# Side-chain requirements of a minibinder against a bacterial adenylate cyclase

A site that sets hydrophobic side chains beside acidic ones poses a chemical problem: a binder must exclude water from the former without leaving the latter buried and unpaired. The site considered here, on a bacterial adenylate cyclase, combines strands bearing leucine, valine, isoleucine and tyrosine with a helix bearing glutamates. All structures and outcomes below are computed predictions, and binding in a real experiment could differ.

Target sequence: MGVEIERTFLVSDGVWQSQADEGLVCVQGYLVATPELTVRVRIMGVHGFLTIKGATEGIRRSEYEYPIPLEEAEELLHSCSIRVEKRRYRVEVEQHVWEVDVFTGANEGLVLAEVELSFEEEFFVRPNWLGDEVSDDARYSNARLAQEAFSSWAK

Starting binder sequence: DYGHLTDAQRAALIAILTARANELLAELGRLAYQAQTNGIDRDPEIAEVVAELVRVALTIIRVRNS

Co-folded model of the target and the binder:
């Protein structure tokens, strides 16, 4: 799949947790993190990946993901200073699966919810635990959170 | 493996490996642009470039930390 279309929201309370799966630990480090190109290493659960993303246009961007050996992903990530740590949960709401990310480490206190869409204007039910949409706020992208952590946003 | 390098030797090797990594990133960009709708996971050419990039990146790390 070469195109990702997502909308991203803050989370206003924890009611979603009773509807979620067990979640998977996700650690990501960035080899390249520019507006035009992202190359990142990710461990999700016990699987390692290398991901290439193109520039974001609205809520759309190209994305390509390839498995890599877990041990190699671990070594790459140990040396990455530009990184994000979170637990990703899946929550079904009607016909859509939401990904709820509970960030840890430098981004502790941040919870984001994402829904992946088949086209930009696809209707989806808005669960009652959502807060404000932050799809256009680049600070909430994982690449930016890796570079400028949520904990550093405070005065 | 790299523990006997001088600082100058380490820097020179890292420069060579970095140039190779940049070549591989450029190749990835070209191949990704050319990829078909569901072909990336089945494109052995991209998979080979990814594997080599990982090896080069790991070598840079090991040289730097030696």
């Amino acid at each position: 799949m070469g195109v990702e279309i997502e909308r991203t929201f803050l989370v206003s309370d924890g009611v979603w947790q009773s509807q979620a799966d067990e979640g998977l630990v996700c650690v990501q480090g960035y080899l390249v993190a520019t507006p035009e190109l992202t190359v990142r290493v990710r461990i999700m659960g016990v699987h390692g990946f290398l991901t290439i993303k193109g520039a974001t246009e609205g809520i759309r961007r190209s994305e390509y993901e390839y498995p890599i050996p877990l041990e190699e992903a671990e070594e790459l990530l140990h040396s990455c200073s530009i990184r994000v740590e979170k637990r990703r949960y899946r929550v079904e709401v009607e016909q859509h699966v939401w990904e709820v990310d509970v960030f840890t480490g430098a981004n502790e206190g941040l919870v984001l919810a994402e829904v992946e869409l088949s086209f930009e204007e696809e209707f989806f039910v808005r669960p009652n635990w959502l807060g404000d949409e932050v799809s256009d706020d680049a600070r909430y992208s994982n690449a930016r959170l890796a570079q400028e952590a949520f904990s550093s946003w405070a005065k | 493996d790299y523990g006997h390098l001088t600082d100058a030797q380490r820097a020179a090797l890292i420069a060579i490996l970095t140039a190779r990594a940049n070549e591989l990133l450029a190749e990835l960009g070209r191949l990704a642009y050319q990829a078909q709708t569901n072909g990336i996971d089945r494109d052995p050419e991209i998979a080979e470039v990814v594997a080599e990039l990982v090896r080069v990146a790991l070598t840079i790390i090991r040289v730097r930390n030696s």

The binder presents two helices joined by a loop. On the first, Leu25, Leu28 and Ala32 lie against the target's strands. On the second, Ile46 and Val50 meet target Tyr66, while Val54, Leu58, Ile61 and Arg62 follow the target's helix. Every mutation is in the binder, and each step is made on and compared with the reference, the best design up to that point.

## The helical faces

Step 1 introduces p.Leu58Tyr, and computed binding goes down sharply. In the reference, binder Leu58 rests against Glu72, Glu75 and Leu76 of the target helix. The tyrosine variant has no reliably predicted pose, so its contacts are unknown. A plausible reading is that a long, rigid ring does not fit where leucine does.

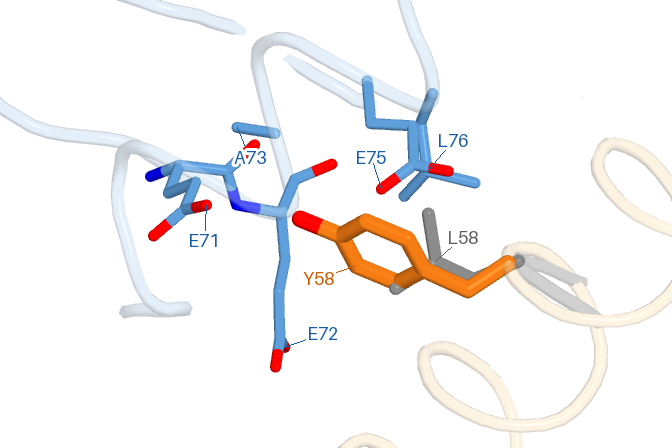
Mutation p.Leu58Tyr is laid onto the reference pose, with the old side chain in gray, the new one in orange and target residues, including Glu72, Glu75 and Leu76, in blue. The close-ups each come from a single predicted structure, whose polar contacts are dashed; some don't hold up in repeat predictions, and the text doesn't count them.

With p.Arg62Ile in step 2, computed binding goes down. Binder Arg62, near the end of the second helix, forms a salt bridge with target Glu75. Isoleucine has neither the charge nor the reach for that pairing, which probably explains the loss, although the variant's placement is uncertain.

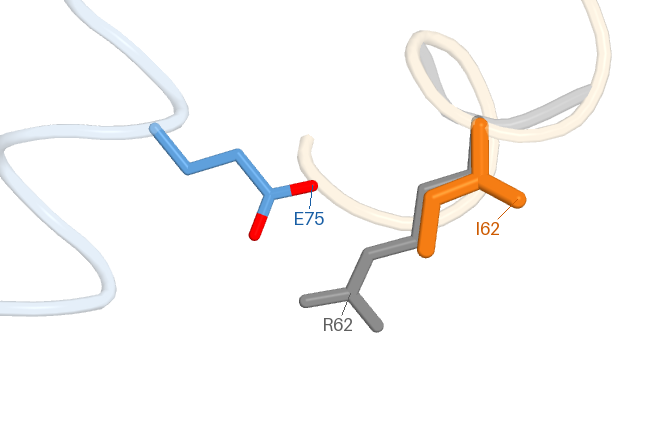
Mutation p.Arg62Ile is overlaid on the reference pose beside target Glu75.

Step 3, p.Val50Leu, lowers computed binding. Binder Val50 sits midway along the second helix, against target Leu50 and Tyr66. Leucine keeps the hydrophobic character and adds a carbon, yet yields no dependable complex, suggesting that there is little room here.

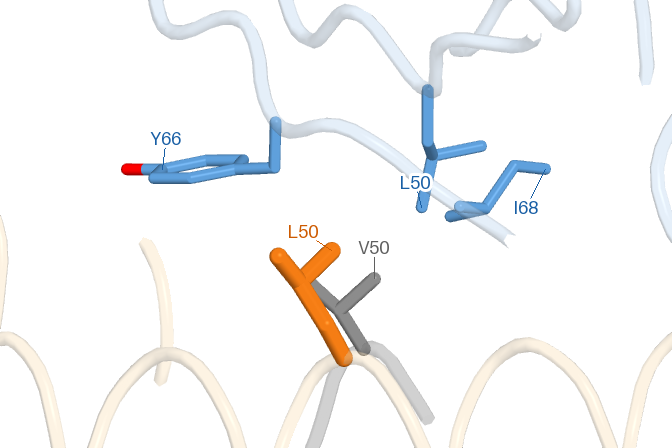
Mutation p.Val50Leu is shown with target Leu50, Tyr66 and Ile68.

Step 4 combines p.Leu28Phe/p.Asp41Lys/p.Leu58Phe/p.Ile61Asn, and computed binding falls steeply. In the reference, binder Leu28 contacts target Ile52, Leu58 lies on the target helix, and Ile61 contacts target Leu76 and Ser79; loop residue Asp41 has no steady partner. The variant cannot be placed with confidence. Aromatic bulk or a polar amide at these aliphatic positions could be responsible, but the effects cannot be separated.

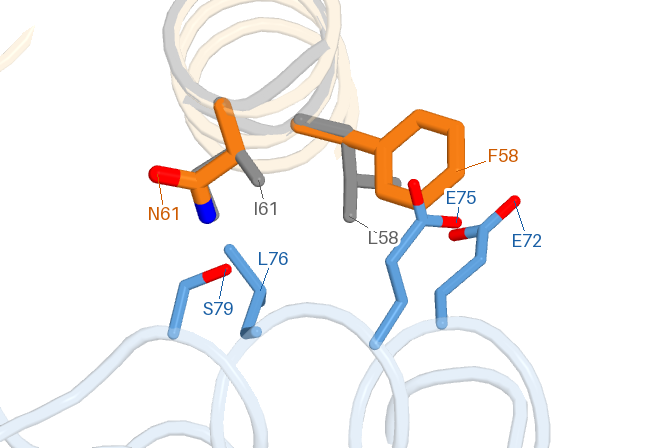
Mutations p.Leu58Phe/p.Ile61Asn are overlaid on the reference pose near target Glu72, Glu75, Leu76 and Ser79.

For p.Leu25Arg/p.Leu28Met/p.Asp41Asn/p.Ala57Met, step 5, computed binding goes down. The set replaces binder Leu25, which covers target Val32 and Val39, and the leucine against target Ile52. It also neutralizes the loop's Asp41 and enlarges Ala57, which only grazes target Leu76. No trustworthy pose emerges, and no single mutation can be blamed.

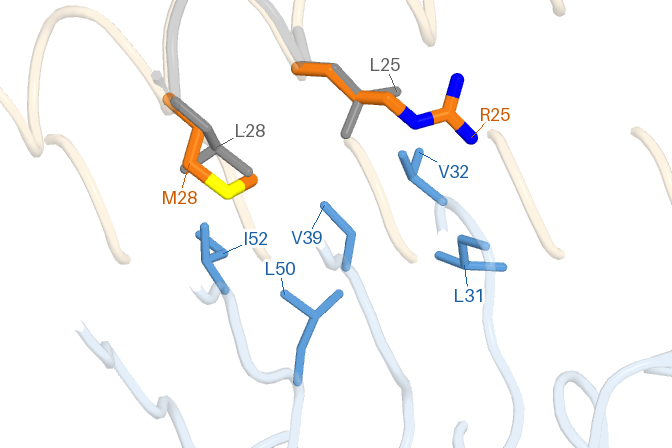
Mutations p.Leu25Arg/p.Leu28Met are overlaid on the reference pose near target Val32, Val39 and Ile52.

## The connecting loop and the second helix

In step 6, p.Ile40Phe leaves computed binding about the same. Neither side chain at this loop position keeps steady contact with the target. Binder Val54 loses its contact with target Glu72 at no evident cost, and the mutation is not carried forward.

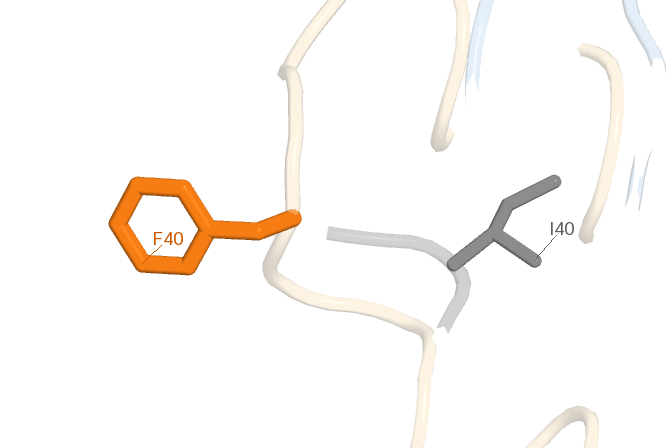
Mutation p.Ile40Phe is shown with the old binder laid onto the new pose and no target residue close enough to draw.

Step 7 applies p.Ile40Tyr/p.Asp41Asn/p.Ala57Ser/p.Leu58Lys, and computed binding drops by a wide margin. Of the replaced binder residues, only Leu58 is firmly engaged, while Ala57 skims target Leu76. Lysine might seem suited to target Glu72 and Glu75, but it could also bring charge against target Leu76. That explanation is tentative, since the pose is unresolved and the mutations come together. The starting design remains the reference.

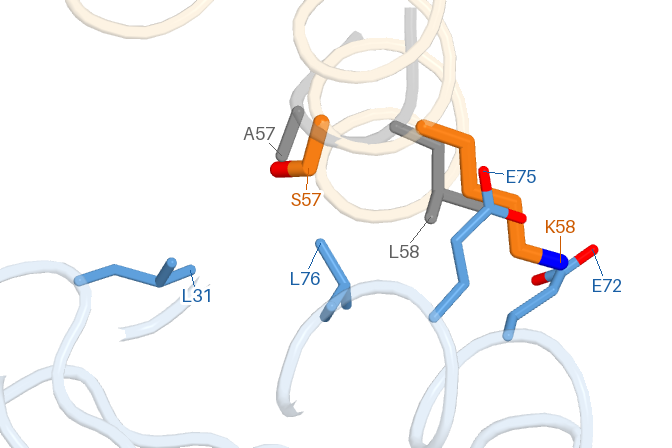
Mutations p.Ala57Ser/p.Leu58Lys are overlaid on the reference pose near target Leu31, Glu72, Glu75 and Leu76.

Step 8 is p.Val50Gly, and computed binding goes up markedly. Where valine lies against target Leu50 and Tyr66, glycine only brushes the leucine. Elsewhere, binder Gln36 gains a hydrogen bond to the backbone of target Ala55, and binder Asp43 gains packing against target Tyr64 and a backbone hydrogen bond with target Tyr66. Binder Ala32 and Val54 lose their packing against target Tyr64 and Glu72, respectively.

Glycine usually destabilizes a helix, but here it outranks valine, which outranks leucine. This order suggests that a side chain at this position props the binder away from the strands, and that removing it lets other groups engage. The variant becomes the reference.

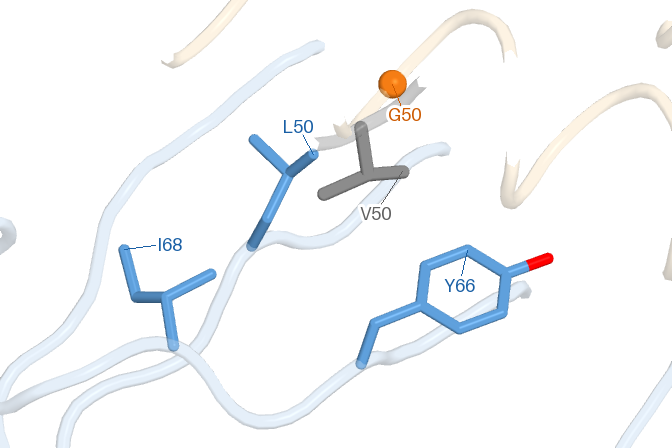
Mutation p.Val50Gly is shown with target Leu50, Tyr66 and Ile68.

With p.Ile61Thr in step 9, computed binding declines. Binder Ile61 nestles against target Glu75, Leu76 and Ser79, whereas threonine makes only glancing contact with them. Both side chains are β-branched, so the loss probably reflects threonine's smaller hydrophobic surface.

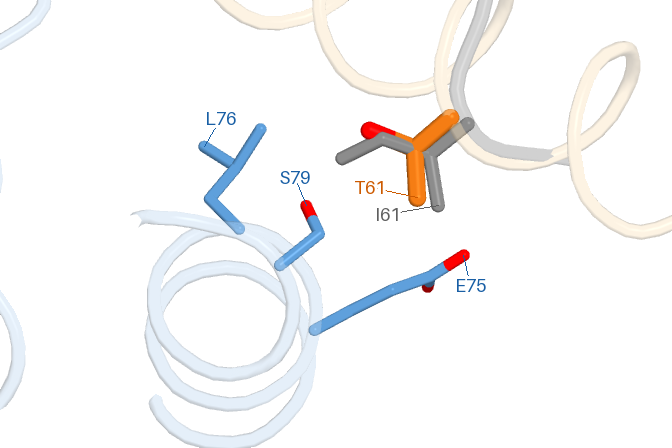
Mutation p.Ile61Thr is shown with target Glu75, Leu76 and Ser79.

## The target's strands and acidic helix

In step 10, p.Leu25Lys raises computed binding. Leucine at this first-helix position contacts target Val32 and Val39, while lysine retains only the former. Its methylene chain can supply packing while the charged tip stays in water, but no new interaction appears, and the contacts do not explain the gain. Lys25 joins Gly50 in the reference.

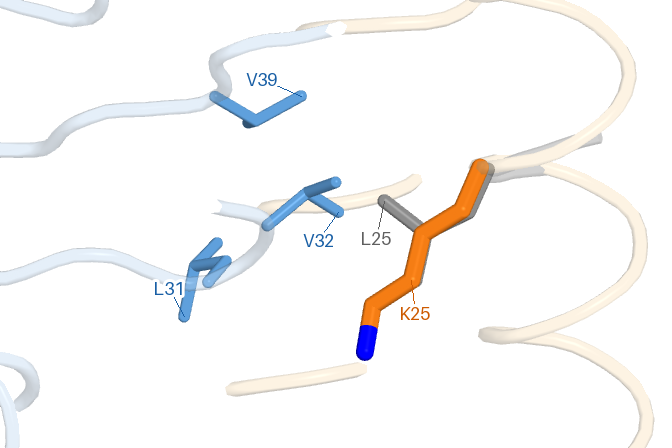
Mutation p.Leu25Lys is shown with target Leu31, Val32 and Val39.

Step 11 introduces p.Arg62Gly, and computed binding goes down. Binder Arg62 both lies against target Glu75 and pairs with its charge; glycine makes no lasting contact. Because isoleucine also fares worse here, the salt bridge is the likely common factor.

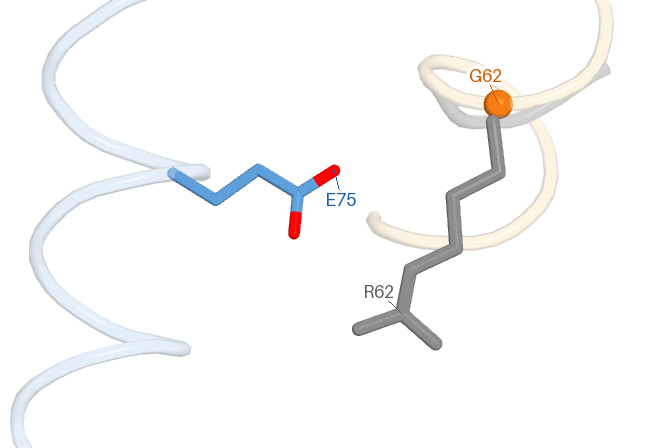
Mutation p.Arg62Gly is shown beside target Glu75.

After p.Val49Ala in step 12, computed binding is essentially unchanged. Although adjacent to binder Gly50, neither valine nor alanine steadily touches the target, a reminder that consecutive helical residues point in different directions. The reference keeps Val49.

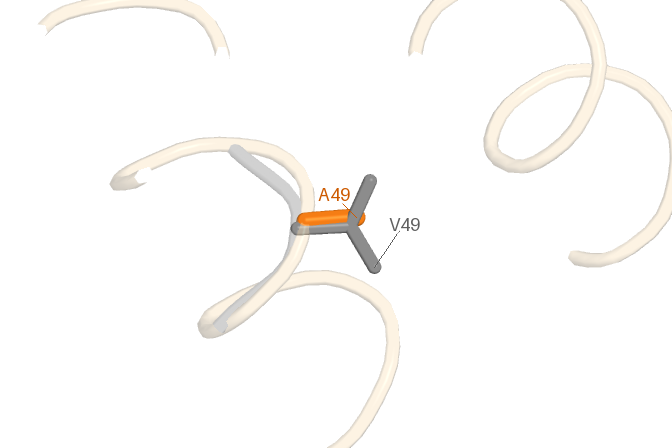
Mutation p.Val49Ala is shown with no target residue near enough to draw.

Step 13, p.Asp43Met, sends computed binding far down. Binder Asp43, at the start of the second helix, contacts target Met1, Tyr64 and Tyr66, hydrogen bonding with the Met1 backbone and with Tyr66. Methionine keeps only the packing against target Tyr64, and binder Ile46 also loses contact with target Tyr66. A nonpolar side chain apparently cannot sustain this polar network.

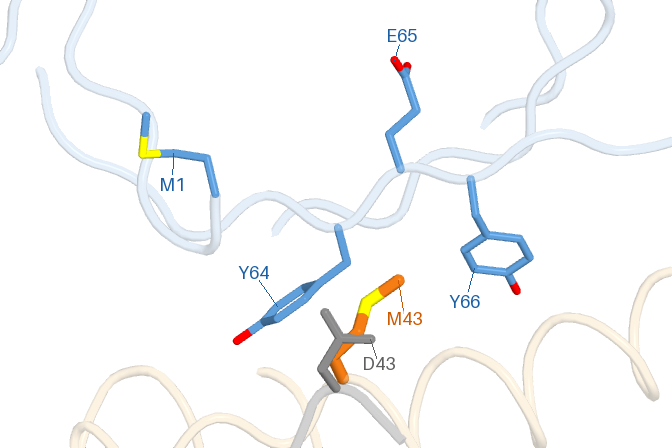
Mutation p.Asp43Met is shown with target Met1, Tyr64, Glu65 and Tyr66.

## The first helix

With p.Lys25Tyr in step 14, computed binding falls heavily. Binder Lys25 rests on target Val32, whereas the tyrosine variant has no well-defined position on the target. Leucine and lysine are both accommodated here, so the broad, rigid ring may be the obstacle.

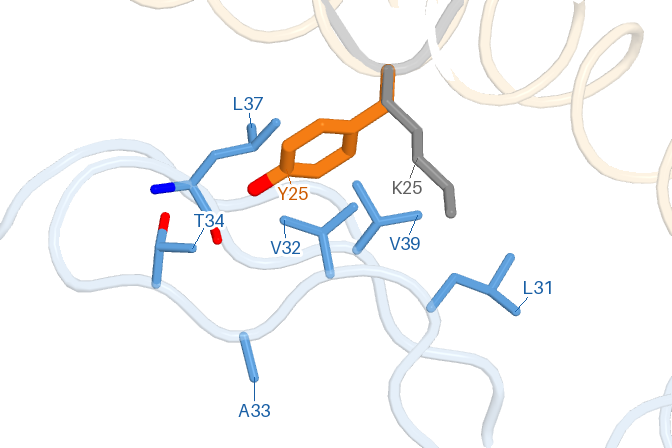
Mutation p.Lys25Tyr is overlaid on the reference pose near target Leu31, Val32, Leu37 and Val39.

Step 15 brings p.Gly29Met, and computed binding holds about level. Binder Gly29 scarcely reaches target Leu37, while methionine lies against both Glu36 and Leu37 of the target. The added contact gives no clear benefit, perhaps because ordering a flexible side chain offsets it, and the reference keeps glycine.

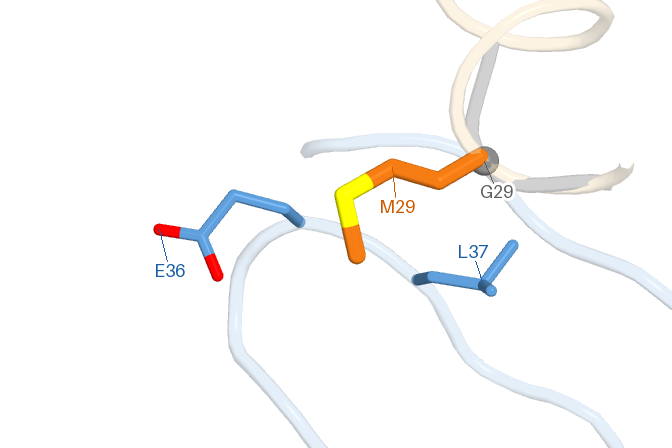
Mutation p.Gly29Met is shown with target Glu36 and Leu37.

Step 16 combines p.Asn22Asp/p.Ala32Val/p.Asn38Leu/p.Val49Ala, and computed binding goes up. Binder Ala32 only skims target Leu37, Gly54 and Ser62, whereas valine settles against target Leu37 and Tyr64. Binder Gln36 gains packing against target Gly54 and Ser62, while binder Asp43 gives up its packing against target Tyr64 and its hydrogen bonds with Tyr66.

Binder positions 22, 38 and 49 have no steady target contact before or after, and p.Val49Ala alone is neutral. A better hydrophobic fit at position 32 is thus a reasonable inference, but no variant isolates it. The whole set enters the reference.

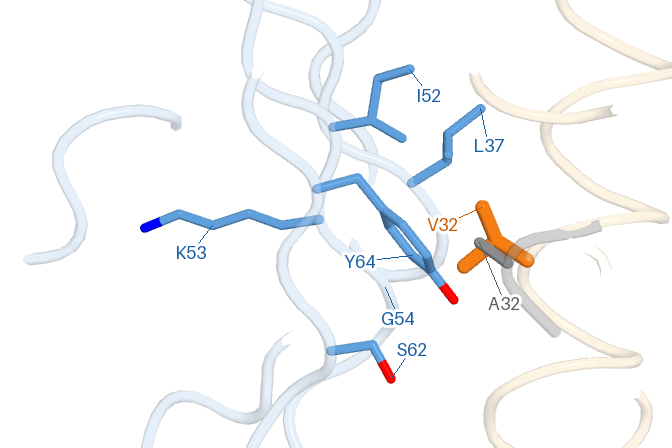
Mutation p.Ala32Val is shown with target Leu37, Gly54, Ser62 and Tyr64.

## The two ends of the interface

In step 17, p.Arg62Pro takes computed binding down sharply. Arginine's salt bridge with target Glu75 can no longer form, and the prediction settles on no reliable complex. Proline also lacks the amide hydrogen needed for helical hydrogen bonding, which may explain why it costs more than isoleucine or glycine.

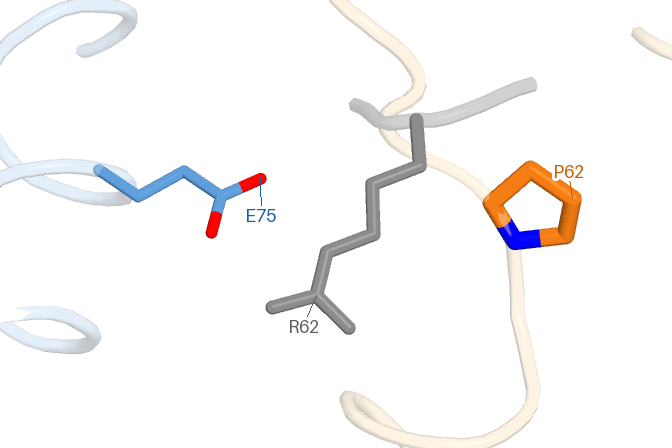
Mutation p.Arg62Pro is overlaid on the reference pose beside target Glu75.

For p.Gln36Arg/p.Asp43Asn/p.Ile46Lys/p.Leu58Ile, step 18, computed binding goes down substantially. Binder Gln36 contacts target Gly54 and hydrogen bonds to the backbones of target Ala55 and Ser62 and to the Ser62 side chain; arginine exchanges all this for a salt bridge with target Glu57. Binder Asn43 packs against and hydrogen bonds to target Tyr66 in place of Met1.

Binder Lys46 still meets target Tyr64, and binder Ile58 keeps leucine's partners. Binder Val54 gains target Leu76, but binder Val32 loses target Leu37 and binder Ile61 loses target Glu75 and Leu76. The new interactions seem not to repay losses at both ends of the interface, though each mutation's share is unknown. The reference is retained.

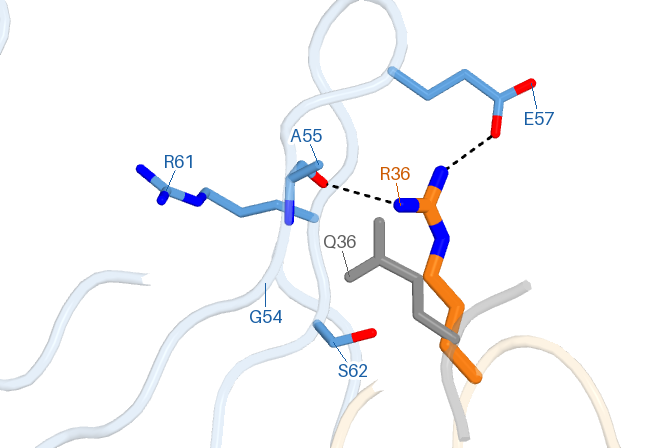
Mutation p.Gln36Arg is shown with target Gly54, Ala55, Glu57, Arg61 and Ser62.

## The whole interface

The best design overall is that of step 16, which carries p.Asn22Asp/p.Leu25Lys/p.Ala32Val/p.Asn38Leu/p.Val49Ala/p.Val50Gly. Its computed binding is far above that of the starting design, and its interface is predicted with confidence.

Final binder sequence: DYGHLTDAQRAALIAILTARADELKAELGRLVYQAQTLGIDRDPEIAEAGAELVRVALTIIRVRNS

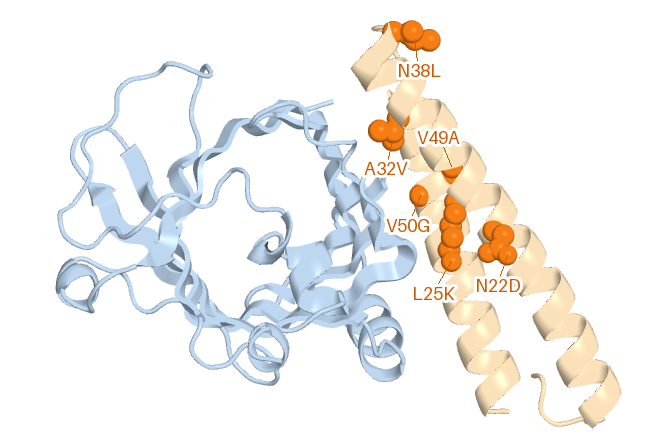
The final complex is shown with the target in pale blue, the binder in pale orange and the side chains that differ from the start as orange spheres.

Across the target's strands, the predictions favor close aliphatic packing around a glycine at binder position 50. Binder Leu28 meets target Ile52, binder Val32 meets target Leu37 and Tyr64, and binder Ile46, Ala47, Leu53 and Val54 meet target Tyr64, Tyr66, Leu31 and Leu50, respectively. Against target Val32, lysine is the preferred residue tried at binder position 25.

At one end, the predictions favor hydrogen-bonding side chains: binder Asp43 at target Met1 and, on less direct evidence, binder Gln36 at target Ala55 and Ser62. At the other, they favor binder Leu58 and Ile61 against the target helix, with Arg62 paired to target Glu75.

They disfavor bulk at binder position 50, tyrosine at 25 or 58, methionine at 43, a small polar residue at 61, and loss of the arginine at 62, especially to proline. The single changes tried at binder positions 29, 40 and 49 make little predicted difference.